The target is a bacterial 4-vinyl reductase (4VR) domain-containing protein, and the binder is a 63-residue minibinder. All structures and binding outcomes here are computed predictions, and none has been measured in an experiment.

Target sequence: MSPKNNIRILELNSSDNEYLHKDFHGALCYGIKYLDQTYGQDTTAEYLKQVGRETFSPIIAALKKEGLITLERHFKQIFELENGEAEFKCEDNCLVIKVSKCPAIAHLKSKGQLFTDRYCETTVNVNTAICHAAGYQCSCEYKPGEGKCVQKFWKKDDTK

Starting design: MSKELEEFFKKAKKAIEEYEEAKEELKRKDDEEKVRELEKYIKMFEKMIKLMVRWDRRLRRRR

Here is the predicted structure of the unmutated complex.
């Protein structure tokens, strides 16, 4: 019914196809707001965890086999492709990612679509689902709307 | 249907339509590797949409 047309030009930027998933961030803002308002924040967290389990199975498998180097490689690639900024340190069997520019939040701000304080719950809950499925733990500290966070990852039996 | 849920589906479906259009352009340019990459993202977004439908349906019935 509705024709596919020029809507794609700037959002998809056909010359920069590596940024296509950014268009979904706006939808997630609405999804998070809907679940929060209708069913509560615990429901939103469970939805996002299930998204992590269903959409990141290859990363879960690689994390089980290769450990934290998989996560470091994965996130470095994403930040490079999406023009984010972060520092990566892996010491004492803990991967620490200090994000100074989150590409998702930057995109949402540029489009006027950052209308929920809880978008970064996506990172919190997706990371949790991936890590728990692989025998790992994680944390994510963020301030709403800042586009900055500190993410940490470690294997469960190494947390002494 | 709530306004937020309607906007979620509207934006998600529009994004998928845009990705499908870009995929068709990449096919015309015979860029098979980027076509595969785009198919992965389309599938990921479709799963997120289907999951929202399943979640909302189940939670409404819980009452």
């Amino acid at each position: 019914m509705s024709p596919k047309n020029n809507i794609r030009i700037l959002e998809l930027n056909s010359s920069d196809n590596e940024y296509l998933h950014k268009d979904f961030h706006g939808a997630l803002c609405y999804g998070i707001k809907y679940l929060d308002q209708t069913y509560g924040q615990d429901t939103t967290a469970e939805y996002l965890k299930q998204v992590g389990r269903e959409t990141f199975s290859p990363i879960i498998a690689a994390l089980k086999k290769e450990g934290l180097i998989t996560l470091e490689r994965h996130f470095k690639q994403i930040f490079e492709l999406e023009n984010g900024e972060a520092e990566f340190k892996c010491e004492d069997n803990c991967l620490v990612i200090k994000v100074s520019k989150c590409p998702a939040i930057a995109h949402l701000k540029s489009k006027g679509q950052l209308f929920t304080d809880r978008y970064c719950e996506t990172t919190v809950n997706v990371n949790t689902a991936i890590c728990h499925a692989a025998g790992y733990q994680c944390s994510c500290e963020y301030k709403p709307g800042e586009g900055k966070c500190v993410q940490k990852f470690w294997k469960k039996d190494d947390t002494k | 249907m709530s306004k937020e849920l309607e906007e979620f589906f509207k934006k998600a479906k529009k994004a998928i339509e845009e990705y499908e259009e870009a995929k068709e352009e990449l096919k015309r340019k015979d860029d098979e590797e980027k076509v595969r990459e785009l198919e992965k993202y389309i599938k990921m977004f479709e799963k997120m949409i289907k999951l929202m439908v399943r979640w909302d349906r189940r939670l409404r019935r819980r009452r």

The starting design lays two helices against a largely helical face of the target. On the binder's first helix, Glu4, Leu5, Glu7, Phe8 and Lys11 cover the stretch from target Ala27 to Tyr34, while Tyr19 hydrogen-bonds to the backbone of target Leu20. On the second, Phe45, Met48, Leu51, Met52 and Trp55 meet a mostly nonpolar patch that includes target Phe24, Leu28, Leu35, Tyr47 and Val51. Binder Asp56 and Arg60 both hydrogen-bond to target Tyr34. This design is the first running best.

## Design 1: positions 5, 18, 51 and 54

Which way does predicted affinity move with Leu5Arg, Glu18Arg, Leu51Met and Arg54Ala together? It stays about where it is.

Binder Arg18 replaces a like-charge clash with target Asp23 by a salt bridge. Arg5 still lies against target Tyr34, Met51 adds target Glu54 to the leucine's contacts, and Ala54 gives up a faint touch on that glutamate. The pose also shifts. Gains and losses may cancel, but they cannot be separated, and none of these mutations is kept.

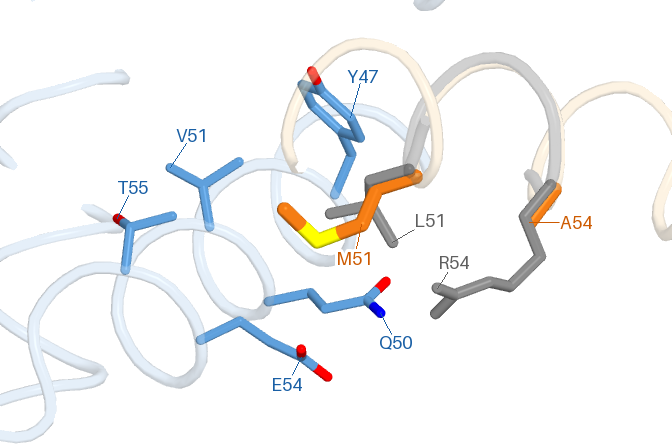
Leu51Met and Arg54Ala near target Tyr47, Gln50, Val51, Glu54 and Thr55, with old side chains in gray, new ones in orange and target residues in blue. In every panel, a dashed line is a polar contact in that particular model; the discussion ignores those that don't recur across predictions.

## Design 2: position 21

Would dropping Glu21Thr mean missing a better binder? No, it is predicted to bind about the same.

Neither side chain at this first-helix position holds a steady contact with the target. Binder Leu38 and Tyr41 lose their contacts with target Leu20 and His21, apparently at little cost. Glu21 stays.

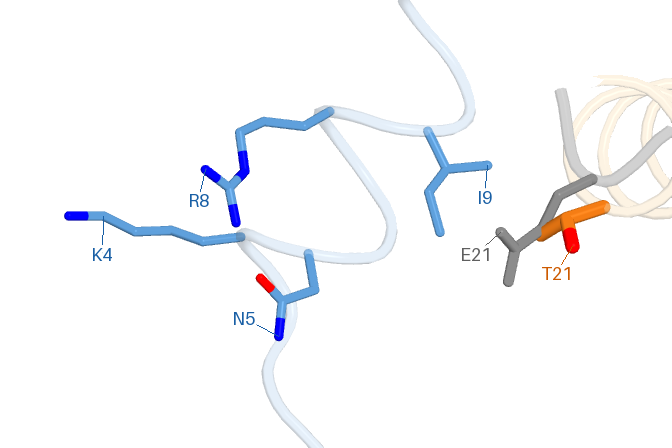
Glu21Thr with target Lys4, Asn5, Arg8 and Ile9.

## Design 3: positions 5, 19, 48 and 54

Are Leu5Pro, Tyr19Phe, Met48Ile and Arg54Trp together a good idea or a bad one for binding? A bad one: predicted binding drops sharply.

The binder can no longer be placed reliably, so there are no new contacts to read. Proline may disrupt the first helix, Phe19 lacks the hydroxyl available for bonding to target Leu20, and branched Ile48 may fit poorly where methionine meets target Phe24 and Leu28. Trp54 adds bulk where arginine only grazes the target. No single mutation can be blamed, and the set is discarded.

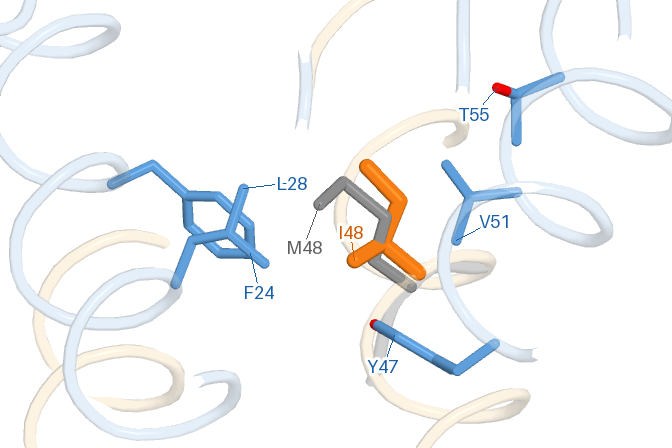
Met48Ile among target Phe24, Leu28, Tyr47, Val51 and Thr55.

## Design 4: position 49

In which direction does Ile49Lys take the modelled affinity? Neither; it stays put.

Although it follows Met48 on the binder's second helix, position 49 makes no lasting target contact with either side chain, which probably explains why a charge is tolerated. The contacts of binder Leu38 and Tyr41 lapse again. The running best is unchanged.

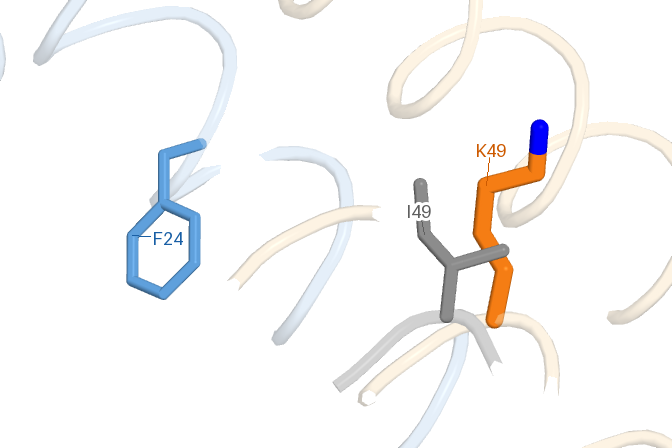
Ile49Lys with target Phe24.

## Design 5: position 22

Does passing over Ala22Tyr cost us a better binder? No, the computed binding is much the same.

Binder Ala22 only brushes target Asn17, whereas the longer tyrosine rests against target Ser15. Touching a small polar residue at the edge of the site probably buries too little nonpolar surface to matter. The mutation is not kept.

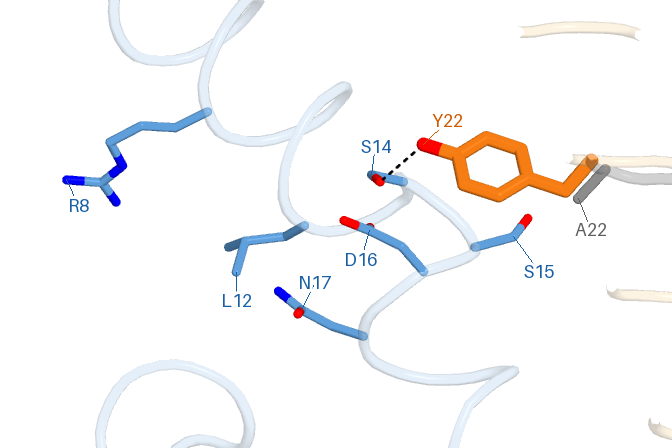
Ala22Tyr near target Arg8, Leu12, Ser14, Ser15, Asp16 and Asn17.

## Design 6: positions 4, 7, 37 and 39

Glu4Leu, Glu7Met, Glu37Arg and Glu39Tyr: good or bad for binding? Good, as predicted affinity rises.

Binder Leu4 keeps the glutamate's contacts with target Tyr30, Lys33 and Tyr34, and Met7 stays on Tyr30. Nonpolar side chains plausibly suit these aromatic rings better than carboxylates, which are costly to shield from water. On the second helix, Arg37 newly reaches target Leu81, while binder Tyr39 finds no steady partner and Leu38 loses target Leu20. The gain belongs to the group, and all four mutations enter the new running best.

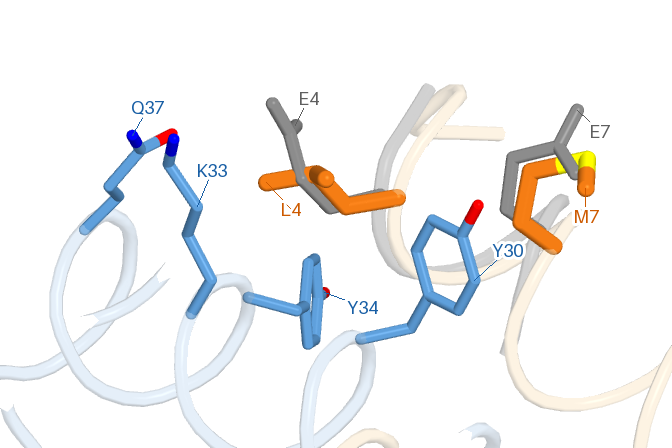
Glu4Leu and Glu7Met beside target Tyr30, Lys33, Tyr34 and Gln37.

## Design 7: position 23

Where does predicted affinity go with Lys23Phe? Downward.

Binder Lys23, on the first helix, has no regular target partner. Phenylalanine reaches target Ile9, but the pose shifts and binder Arg63 loses its hydrogen bond to the backbone of target Thr38. An extra nonpolar contact does not guarantee a gain, and Lys23 stays.

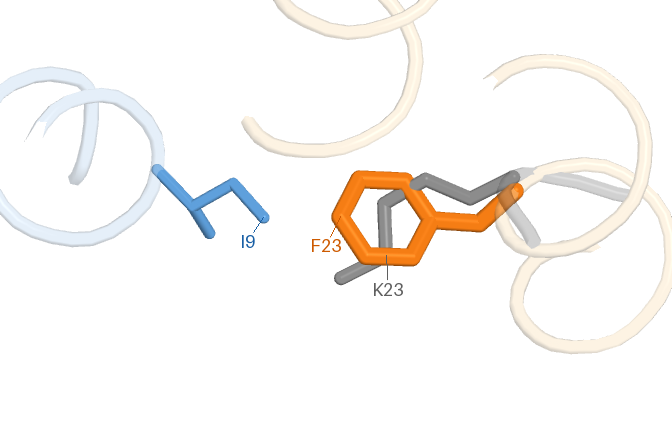
Lys23Phe near target Ile9, with the old binder laid onto the new pose.

## Design 8: position 55

If we left out Trp55Leu, would we miss a better binder? Yes, it is predicted to bind better.

In the running best, binder Trp55 lies against target Thr43, Glu46 and Tyr47. Leucine keeps Thr43 and Tyr47, leaves the charged Glu46 and picks up nonpolar Leu35. Two salt bridges also appear, from binder Lys47 to target Glu54 and from binder Arg58 to target Glu46. The compact side chain seems to fit this hydrophobic spot better and may leave room for the charges to pair. This design becomes the running best.

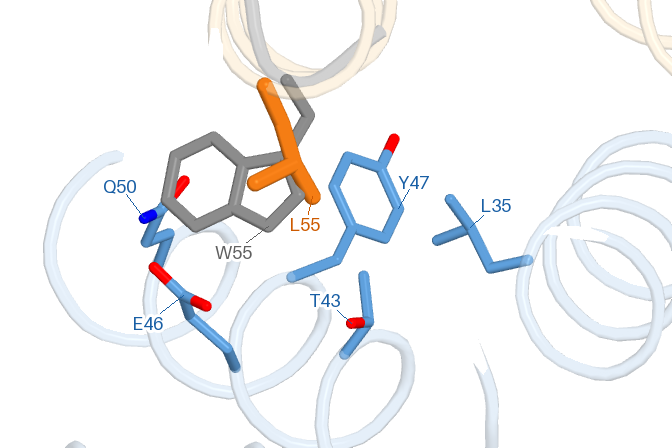
Trp55Leu among target Leu35, Thr43, Glu46, Tyr47 and Gln50.

## Design 9: position 23 with Leu55 in place

Is Lys23Phe a good idea or a bad one on the new running best? A bad one, since modelled binding drops.

This time phenylalanine, like lysine, makes no steady target contact, so the contacts do not explain the loss. Both attempts may suffer from replacing a water-friendly charge with a largely exposed ring. Lys23 is retained.

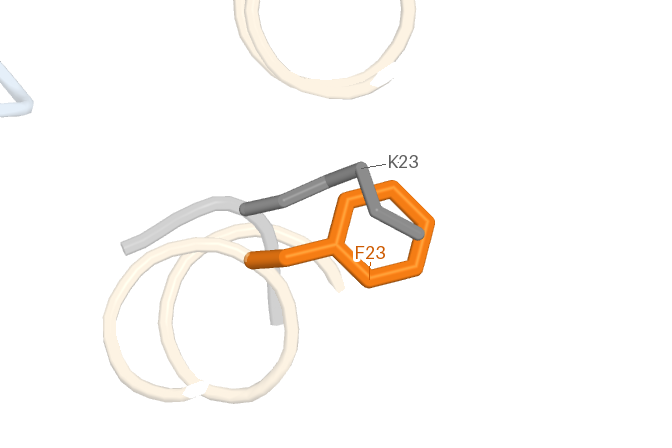
Lys23Phe, with no target residue close enough to be drawn.

## Design 10: position 5

Which way does Leu5Phe push the computed affinity? Down.

Both side chains rest on target Tyr34, so the ring brings no new partner. At the binder's other end, Arg58 loses its salt bridge with target Glu46. A rigid ring may seat the helices slightly less well than a flexible chain does, though that link is uncertain. Leu5 stays.

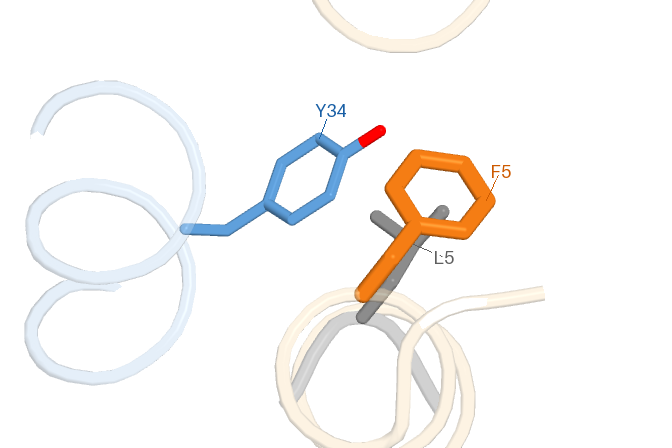
Leu5Phe against target Tyr34.

## Design 11: position 40

Would skipping Lys40Arg mean overlooking a better binder? No, predicted binding barely changes.

The swap preserves a positive charge at a second-helix position where neither residue engages the target steadily. Binder Lys47 gains a contact with target Thr55, to no evident benefit. The running best stands.

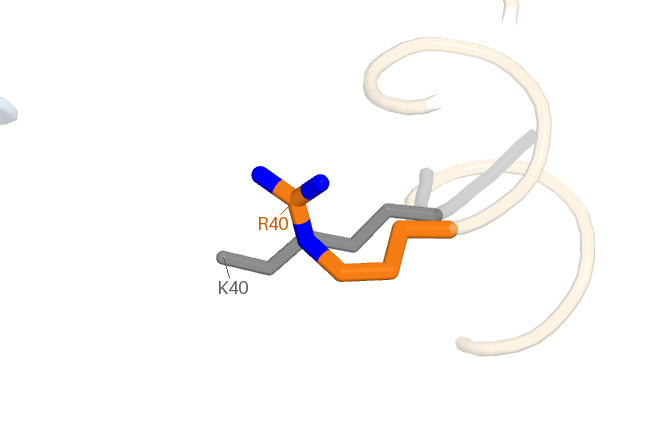
Lys40Arg, with no target residue near enough to be shown.

## Design 12: position 12

What about Ala12Lys, good or bad for binding? Bad: predicted affinity falls a long way.

Binder Ala12 just grazes target Ala27, and lysine forms no stable contact in its place. The pose shifts, binder Tyr19 loses both its hydrogen bond and its packing with target Leu20, and the Arg58 salt bridge disappears. New contacts with target Thr55 and Tyr39 do not compensate. The likely reading is that alanine fits a tight space that cannot take a long, charged chain. Ala12 stays.

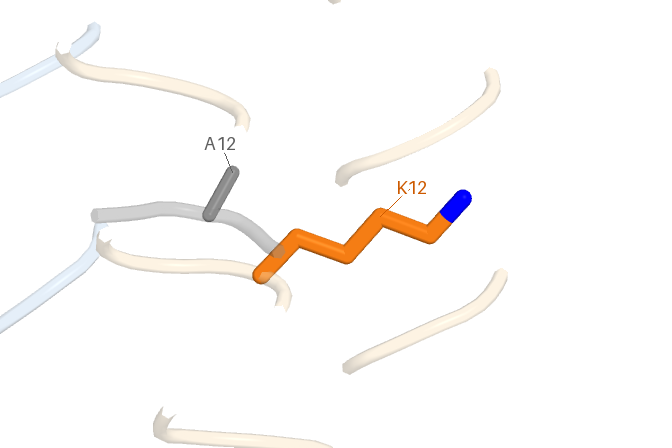
Ala12Lys, with the old binder laid onto the new pose and no target residue close enough to be drawn.

## Design 13: position 8

How does the modelled affinity move with Phe8Thr? Steeply downward.

Binder Phe8 covers target Ala27 and Gly31, whose minimal side chains leave room for a ring. Threonine still touches Gly31 and hydrogen-bonds to its backbone, but lets go of Ala27, which binder Phe45 now contacts. Farther off, the Tyr19 hydrogen bond to target Leu20, the Tyr41 contact with target His21 and the Lys47 salt bridge are lost. A new hydrogen bond apparently cannot replace the ring's nonpolar bulk, so Phe8 remains.

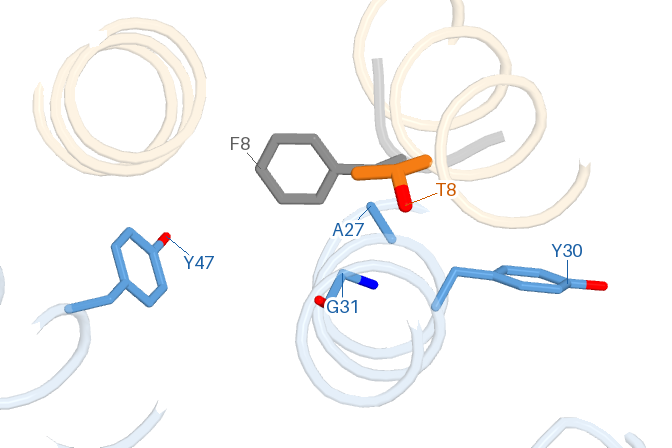
Phe8Thr near target Ala27, Tyr30, Gly31 and Tyr47.

## Design 14: position 63

Is a better binder lost by setting Arg63Lys aside? No, it is expected to bind about equally well.

Arg63, the binder's terminal residue, hydrogen-bonds to the backbone of target Thr38, and lysine does not. A bond from a presumably mobile chain end seems to be worth little. The mutation is not carried forward.

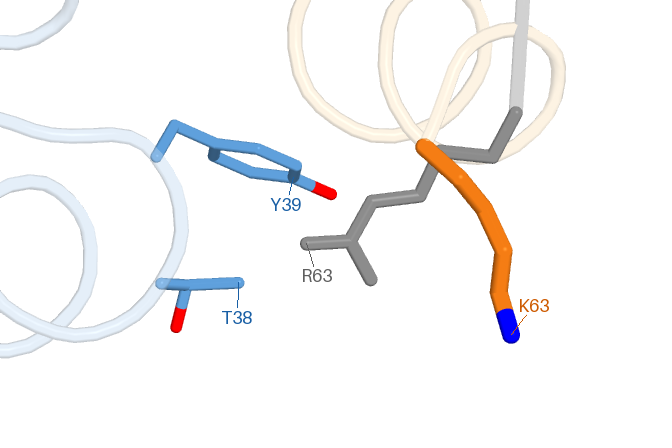
Arg63Lys near target Thr38 and Tyr39.

## Design 15: position 55

Is Leu55His a good move or a bad one? A bad one, with lower predicted affinity.

Histidine keeps target Tyr47, but trades Leu35 and Thr43 for Glu46. Like the earlier tryptophan, it lies against the glutamate and misses Leu35. Together, the three variants suggest that this spot prefers an aliphatic side chain able to reach that leucine. Binder Leu55 stays.

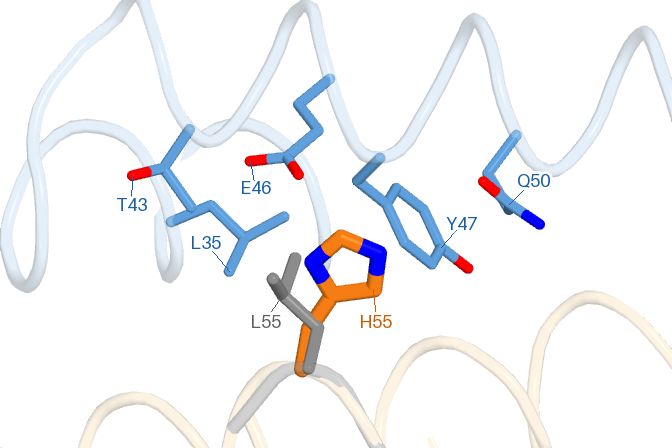
Leu55His among target Leu35, Thr43, Glu46, Tyr47 and Gln50.

## Design 16: position 59

Which direction does predicted affinity take with Leu59Gln? Neither; it holds steady.

Near the end of the binder's second helix, glutamine rests on target Tyr39 and Thr43 just as leucine does. The position is probably exposed enough to accept a polar group of similar size. The running best keeps Leu59.

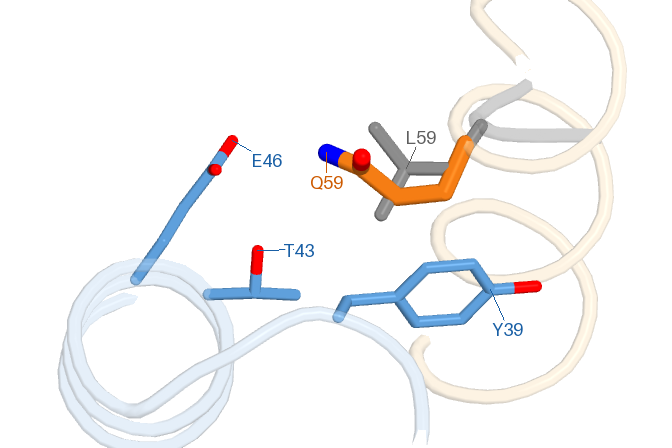
Leu59Gln near target Tyr39, Thr43 and Glu46.

## What this target wants

The overall best is design 8, which carries Glu4Leu, Glu7Met, Glu37Arg, Glu39Tyr and Trp55Leu. It is predicted to bind better than the starting design, and its interface is modelled with confidence.

Final design: MSKLLEMFFKKAKKAIEEYEEAKEELKRKDDEEKVRRLYKYIKMFEKMIKLMVRLDRRLRRRR

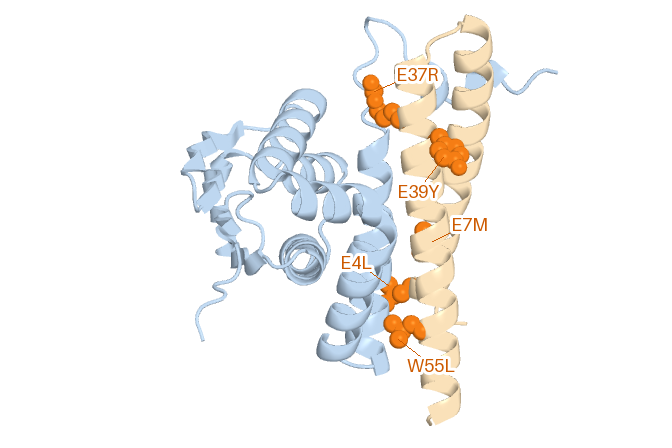
The whole final complex, with the target in pale blue, the binder in pale orange and the side chains that differ from the start as orange spheres.

On the binder's first helix, the predictions favor a large nonpolar ring at position 8 over target Ala27 and Gly31, a small residue at 12, and leucine over phenylalanine at 5. Nonpolar residues at 4 and 7 appear to suit target Tyr30 and Tyr34, although they were tested only within a group.

On the second helix, they favor leucine at 55, against target Leu35, Thr43 and Tyr47, with binder Lys47 and Arg58 pairing with target Glu54 and Glu46. Binder Phe45, Met48, Leu51 and Met52 supply the central nonpolar packing. Hydrogen bonds run from binder Tyr19 to target Leu20 and Asp23, and from binder Asp56 and Arg60 to target Tyr34. None of these supporting residues was tested alone.

Binder positions 21, 22, 40, 49, 59 and 63 accept the mutations tried without a predicted gain. The predictions argue against a small polar residue at 8, a long charged one at 12, phenylalanine at 5 or 23, and tryptophan or histidine at 55.